Student: The target is a bacterial putative pre-16S rRNA nuclease: MPIKVIKTGTEDKRQGCPKKGRIMGLDMGSKTIGVAISNDAQSIATPLITIKRSKFDSDMLSLCEVVWDFGIKSYLFGFPINMDGSHGPRCDATRSFADQMIQYSKAHDDVFGKDPWIGLWDERLSTQAVDTFVDSRVDMPKMARKGAKESGLTDKLAAQFILQGFLDSINA

The starting binder is an antibody Fv: VH: QVQLQQPGTELVKPGASVKLSCKASGYTLTLSIFHWVKQRPGQGLEWIGHIIPQFGLANYNEKFKRMATLTVDKSSSTAYMQLSSLTSEDSAVYYCARGLIGRGSILEYWGQGTSVTVSS VL: EIQMTQTTSSLSASLGDRVTISCRASQDVKVWLNWYQQKPDGTVKLLIYYISILSSGVPSRFSGSGSGTDYSLTISNLEQEDIATYFCQQRTEHSLTFGGGTKLEIK

Backbone model:
Amino acid sequence: MPIKVIKTGTEDKRQGCPKKGRIMGLDMGSKTIGVAISNDAQSIATPLITIKRSKFDSDMLSLCEVVWDFGIKSYLFGFPINMDGSHGPRCDATRSFADQMIQYSKAHDDVFGKDPWIGLWDERLSTQAVDTFVDSRVDMPKMARKGAKESGLTDKLAAQFILQGFLDSINA
Amino acid sequence: QVQLQQPGTELVKPGASVKLSCKASGYTLTLSIFHWVKQRPGQGLEWIGHIIPQFGLANYNEKFKRMATLTVDKSSSTAYMQLSSLTSEDSAVYYCARGLIGRGSILEYWGQGTSVTVSS
Amino acid sequence: EIQMTQTTSSLSASLGDRVTISCRASQDVKVWLNWYQQKPDGTVKLLIYYISILSSGVPSRFSGSGSGTDYSLTISNLEQEDIATYFCQQRTEHSLTFGGGTKLEIK
Repeated sequence: MPIKVIKTGTEDKRQGCPKKGRIMGLDMGSKTIGVAISNDAQSIATPLITIKRSKFDSDMLSLCEVVWDFGIKSYLFGFPINMDGSHGPRCDATRSFADQMIQYSKAHDDVFGKDPWIGLWDERLSTQAVDTFVDSRVDMPKMARKGAKESGLTDKLAAQFILQGFLDSINA
Repeated sequence: QVQLQQPGTELVKPGASVKLSCKASGYTLTLSIFHWVKQRPGQGLEWIGHIIPQFGLANYNEKFKRMATLTVDKSSSTAYMQLSSLTSEDSAVYYCARGLIGRGSILEYWGQGTSVTVSS
Repeated sequence: EIQMTQTTSSLSASLGDRVTISCRASQDVKVWLNWYQQKPDGTVKLLIYYISILSSGVPSRFSGSGSGTDYSLTISNLEQEDIATYFCQQRTEHSLTFGGGTKLEIK
């Protein structure tokens, strides 16, 4: 069964996400994964790390370390739907990674856990909003902002934005 | 350059408590995970637990949950472990070690250890 | 919990020898196996993580291998500075477990 897309303003805001425990927010890029984490009360998202991608098993190795560090059982992926509502290659890649994560949890439940909750968060305009957020929050020159993107700051802030959007929705 | 400074020795009476320190320098506490590890004389290494300073989040080996309490003081970059109700079996060297979020099960840097002696 | 066994507690070898130190887990630990060196003065350092990846500054004469429940640390061309006790370490969902250690001495 495909993992359901969670959109802002839907009546079922949680889509079965457990009411307690830390949630990991993920911004899947082609070369990176931006990672954010919620508090246990599920009210505040904090940007955490940016993972440099390689093969799936290597990417999961890094994620399993974060899972171990924080006891994660819930995962929220940014789902970059096109402005017209269509699903592009990034949506397909994100869903493929989430599906592989489910299979990974079945084979590695001793270190990753089993039966993870996985949500896909509709993030239309998310990349533009993150760039605006970085510009306004960090208050630095354009060249320094480019350096921040190259250092992975934008990626983990995008993950924070995705996760915070979900947290705000479920607490509204 | 990451350095973890621990006091060399602590003398403690049976039934008392001790608070061990681990001062980090040459690095910020952001993304750090501090582990504590016990080694009795002539024995192997036992993991006590870890703390993630950014979140104040501690996790414990079940064996040590009732006697160990991990804390951190961010302003002084110092991790602490309090051990309570000490017996002679708690005489050991106690190491702190540092890992990073995303690689937290890899204890990359170690302090020199504090030798705790529990004697009547 | 997962038990880590280093059956050989003490090992003697000559300078220049190839030495293999074994570590057995009570169940499959996958990639989650690290090696540490403890010098006689008590100084501990990371040698190898994720079975076979050398930590920064570790000489290439150290190598790690294994899969499933059986893992090895190999030291080629043994040197005097390699006198130490070697510990394997794995992680579970909520804990870290060390082997009992193998003390290496030079004849």

Where do they meet?

Tutor: Around the target's helix from Leu61 to Phe70, with neighbouring strands and loops. H: and L: mark the antibody's heavy and light chains, each numbered sequentially; target residues have no prefix. All structures and outcomes here are computed, not measured.

Student: What does L: tyrosine 50 to aspartate do?

Tutor: This mutant is expected to be a much weaker binder. The CDR-L2 tyrosine packs against Leu61 and hydrogen-bonds to Glu65. Aspartate keeps neither contact, and its charge probably sits poorly near the glutamate.

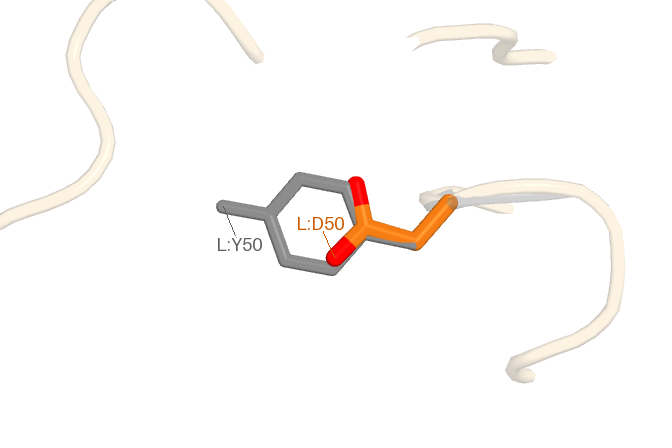
L: tyrosine 50 to aspartate, the old binder overlaid on the new pose, with the old side chain gray, the new orange, and no target residue (blue elsewhere) close enough to draw. The close-ups each come from a single predicted structure, whose polar contacts are dashed; the discussion ignores those that don't recur across predictions.

Student: And L: arginine 91 to serine, in CDR-L3?

Tutor: The prediction is about level, so we keep arginine. Its salt bridge with Glu65 and hydrogen bonds to the Cys64 and Val111 backbones go. Serine still packs on Trp68 and adds a backbone hydrogen bond to it, which may compensate.

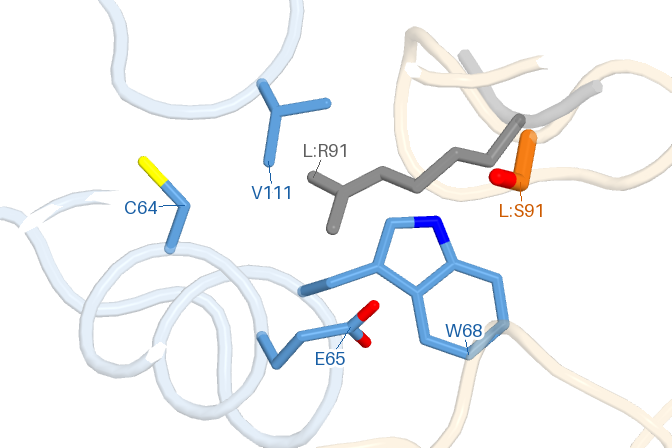
L: arginine 91 to serine, with Cys64, Glu65, Trp68 and Val111.

Student: What about H: glycine 104 to tryptophan?

Tutor: It comes out far behind in the prediction. The CDR-H3 backbone still bonds to Glu65, and the new ring reaches Asp69, but H:Ile33 and H:Ile52 lose that aspartate. The bulk may displace its neighbours.

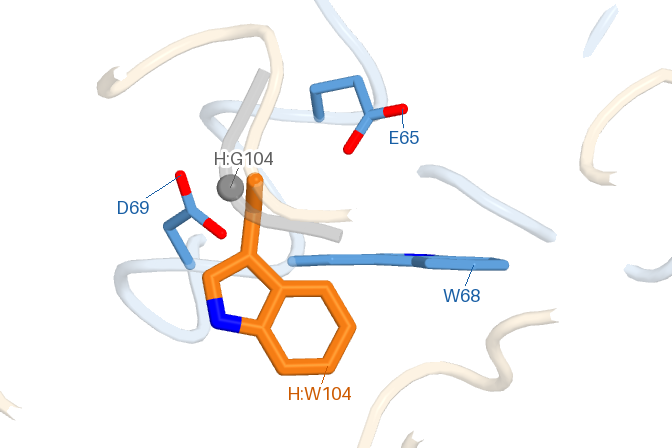
H: glycine 104 to tryptophan, with Glu65, Trp68 and Asp69.

Student: L: isoleucine 53 to asparagine?

Tutor: This one is more likely to bind, by the model, and becomes the best design so far. Neither residue at this CDR-L2 position steadily touches the target, so direct contacts don't explain it. Elsewhere, L:Trp32 gains packing on Trp68 while other residues lose it, and L:Arg91 gains a salt bridge with Asp69.

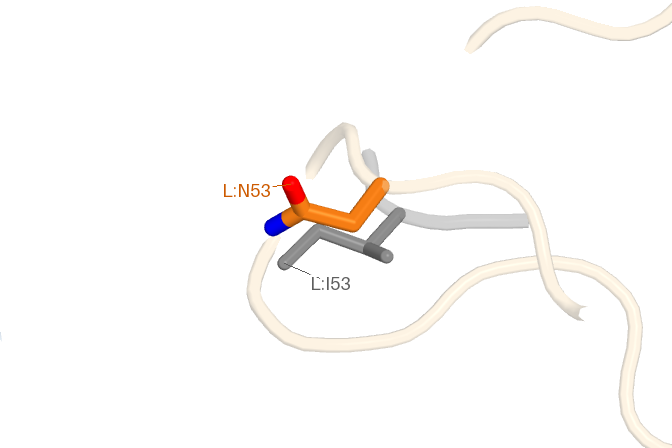
L: isoleucine 53 to asparagine, with no target residue close enough to draw.

Student: Building on that, H: asparagine 59 to alanine?

Tutor: Predicted binding hardly changes, and asparagine stays. Alanine gives up a hydrogen bond from CDR-H2 to the Asp69 backbone, which therefore seems dispensable.

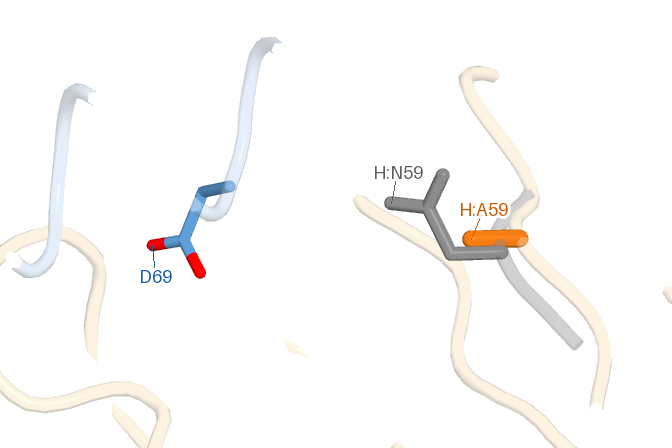
H: asparagine 59 to alanine, with Asp69.

Student: How does H: phenylalanine 55 to tyrosine fare?

Tutor: A weaker binder is expected. Both rings reach from CDR-H2 to Ile37, Thr46, Leu48 and Phe70, but this largely hydrophobic patch may be a poor home for a hydroxyl. The backbone bonds from H:Gly104 and H:Ser105 to Glu65 also disappear.

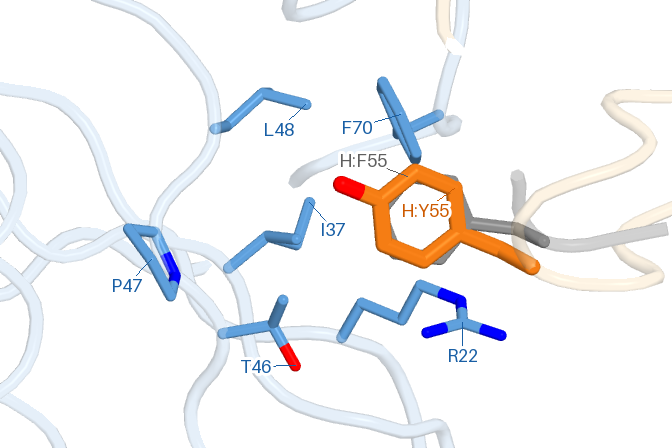
H: phenylalanine 55 to tyrosine, with Ile37, Thr46, Leu48 and Phe70.

Student: And L: arginine 91 to proline?

Tutor: It falls behind the best design so far in the prediction. Proline packs on Trp68 and Val111 but forfeits salt bridges with Glu65 and Asp69. Since serine is tolerated in the starting design, I suspect proline's constrained backbone more than the lost charge.

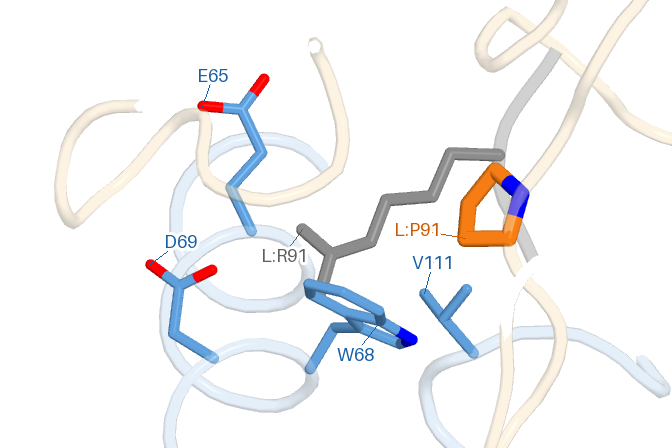
L: arginine 91 to proline, with Glu65, Trp68, Asp69 and Val111.

Student: What happens with H: leucine 31 to tryptophan, in CDR-H1?

Tutor: By the model, it is less likely to bind. Leucine only grazes Leu48 and Ile49, whereas tryptophan rests against both. However, CDR-H3 loses backbone bonds to Glu65 and L:Trp32 leaves Trp68, so the added packing may come at the expense of fit elsewhere.

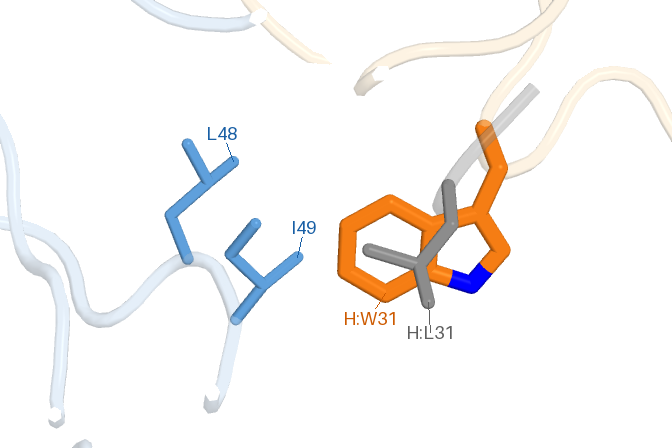
H: leucine 31 to tryptophan, with Leu48 and Ile49.

Student: H: histidine 50 to serine?

Tutor: The two come out about even in the prediction, and we retain histidine. It merely brushes Asp69 from CDR-H2, and serine makes no lasting contact, so there seems little to lose.

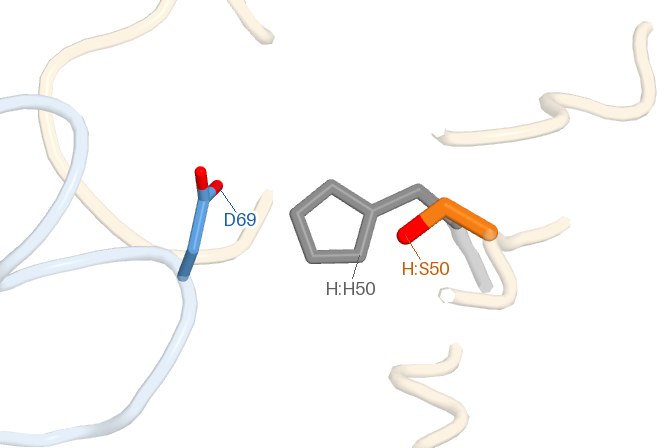
H: histidine 50 to serine, with Asp69.

Student: What about L: tryptophan 32 to glutamate?

Tutor: Much weaker binding is expected. This CDR-L1 ring lies against Leu61, Cys64, Trp68 and Val111, a nonpolar surface ill suited to a carboxylate. Glutamate holds none of them, the pose shifts, and neighbouring L:Lys30 and L:Val31 lose their packing too.

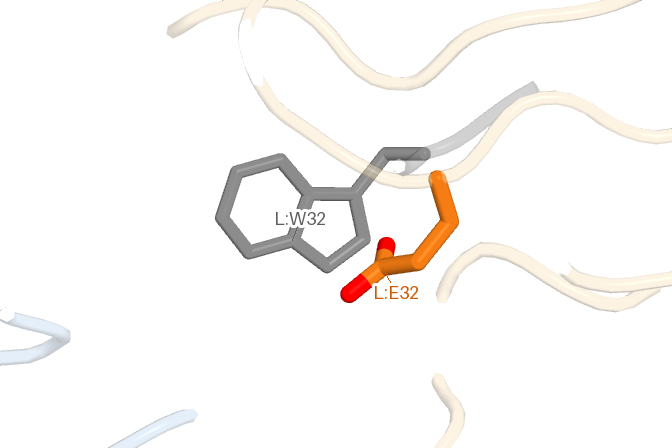
L: tryptophan 32 to glutamate, the old binder overlaid on the new pose, with no target residue close enough to draw.

Student: And L: lysine 30 to asparagine, in the same loop?

Tutor: The prediction puts this mutant behind. Asparagine keeps the packing on His108 and hydrogen-bonds to Tyr104, but cannot form lysine's salt bridge with Asp109. L:Arg91 also loses its bridge to Asp69, so weaker charge pairing is a plausible cause.

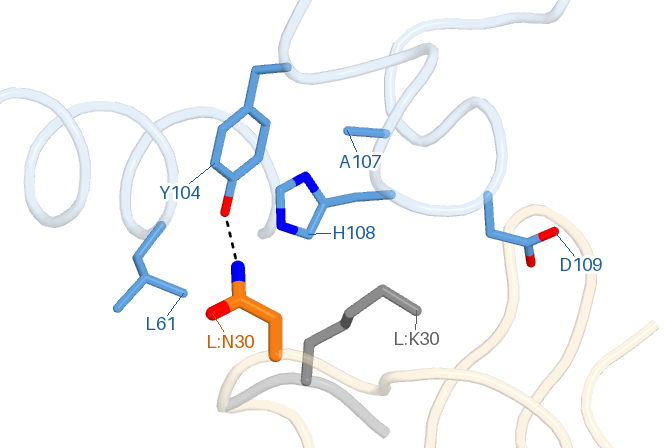
L: lysine 30 to asparagine, with Tyr104, His108 and Asp109.

Student: H: leucine 100 to isoleucine?

Tutor: It is about as likely to bind, by the model, and is not carried forward. This CDR-H3 leucine scarcely reaches Asp69, and its isomer has no stable target contact.

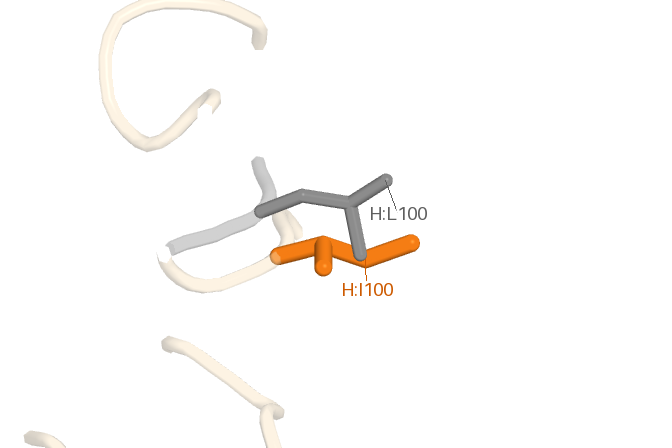
H: leucine 100 to isoleucine, with no target residue close enough to draw.

Student: And H: leucine 100 to tyrosine?

Tutor: Expected binding is again much the same, so leucine remains. Even the larger ring only skims Asp69, suggesting that this position contributes little directly.

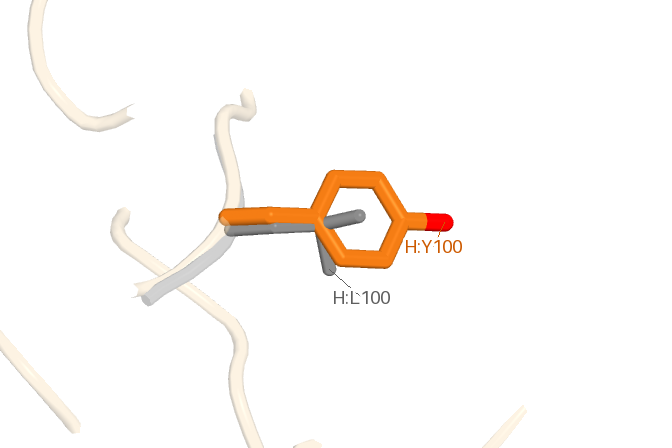
H: leucine 100 to tyrosine, with no target residue close enough to draw.

Student: What does H: glycine 102 to arginine do?

Tutor: It ends up far behind in the prediction. Glycine sits lightly against the helix and Ile49. Arginine packs on Ile49, Ser62 and Val66 and makes a backbone bond to Asp69, but H:Gly104 loses Glu65, L:Trp32 loses Trp68 and L:Arg91 loses Asp69. Accommodating the long, charged side chain probably disturbs them.

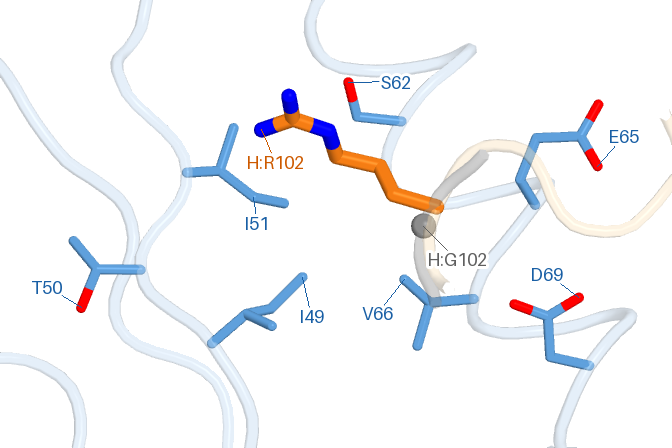
H: glycine 102 to arginine, with Ile49, Ser62, Val66 and Asp69.

Student: How about H: glycine 102 to asparagine?

Tutor: The model finds it neither more nor less likely to bind, and glycine stays. Asparagine gains packing on Ile49 and Ser62, while H:Ile52 loses Asp69 and H:Ile101 loses Phe70. There seems to be room for a modest, neutral side chain.

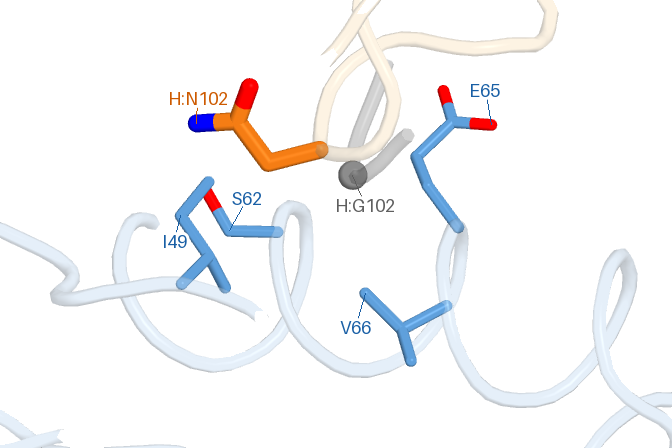
H: glycine 102 to asparagine, with Ile49, Ser62, Glu65 and Val66.

Student: And L: glutamate 93 to arginine, in CDR-L3?

Tutor: This mutant is expected to be a stronger binder and becomes the best design so far. Both residues pack on Trp68. Arginine gives up the salt bridge with Lys73 and brings a like charge near it, but hydrogen-bonds to the backbones of Ile72 and Val111. Its guanidinium suits backbone carbonyls, and those bonds apparently outweigh the repulsion.

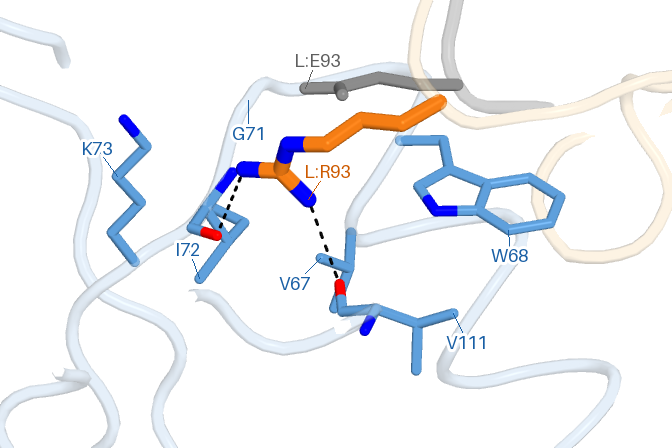
L: glutamate 93 to arginine, with Trp68, Ile72, Lys73 and Val111.

Student: Which design is best overall?

Tutor: The one carrying L:Asn53 and L:Arg93, which comes out far ahead of the start, with a confidently predicted interface. Its sequence is: VH: QVQLQQPGTELVKPGASVKLSCKASGYTLTLSIFHWVKQRPGQGLEWIGHIIPQFGLANYNEKFKRMATLTVDKSSSTAYMQLSSLTSEDSAVYYCARGLIGRGSILEYWGQGTSVTVSS VL: EIQMTQTTSSLSASLGDRVTISCRASQDVKVWLNWYQQKPDGTVKLLIYYISNLSSGVPSRFSGSGSGTDYSLTISNLEQEDIATYFCQQRTRHSLTFGGGTKLEIK

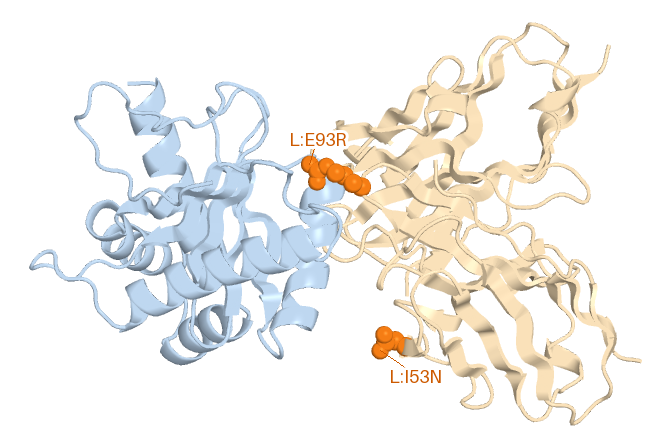
The final complex, target pale blue and binder pale orange, with the mutated side chains as orange spheres.

Student: So what does this target want from a binder?

Tutor: The predictions favor aromatic rings on its nonpolar patches: L:Trp32 on Leu61, Cys64 and Trp68; L:Tyr50 on Leu61, with its hydroxyl bonding to Glu65; and H:Phe55 on Ile37, Leu48 and Phe70. They favor a compact CDR-H3, with H:Gly104 and H:Ser105 bonding to Glu65, along with lysine at L:30, arginine at L:93 to reach the target's backbone, and asparagine at L:53, for unclear reasons. H:50, H:59 and H:100 tolerate the changes tried, and L:91 accepts serine.

They disfavor acidic replacements for L:Trp32 or L:Tyr50, a hydroxyl on H:Phe55, proline at L:91, and bulky residues at H:31, H:102 or H:104, where added local contact comes with losses elsewhere.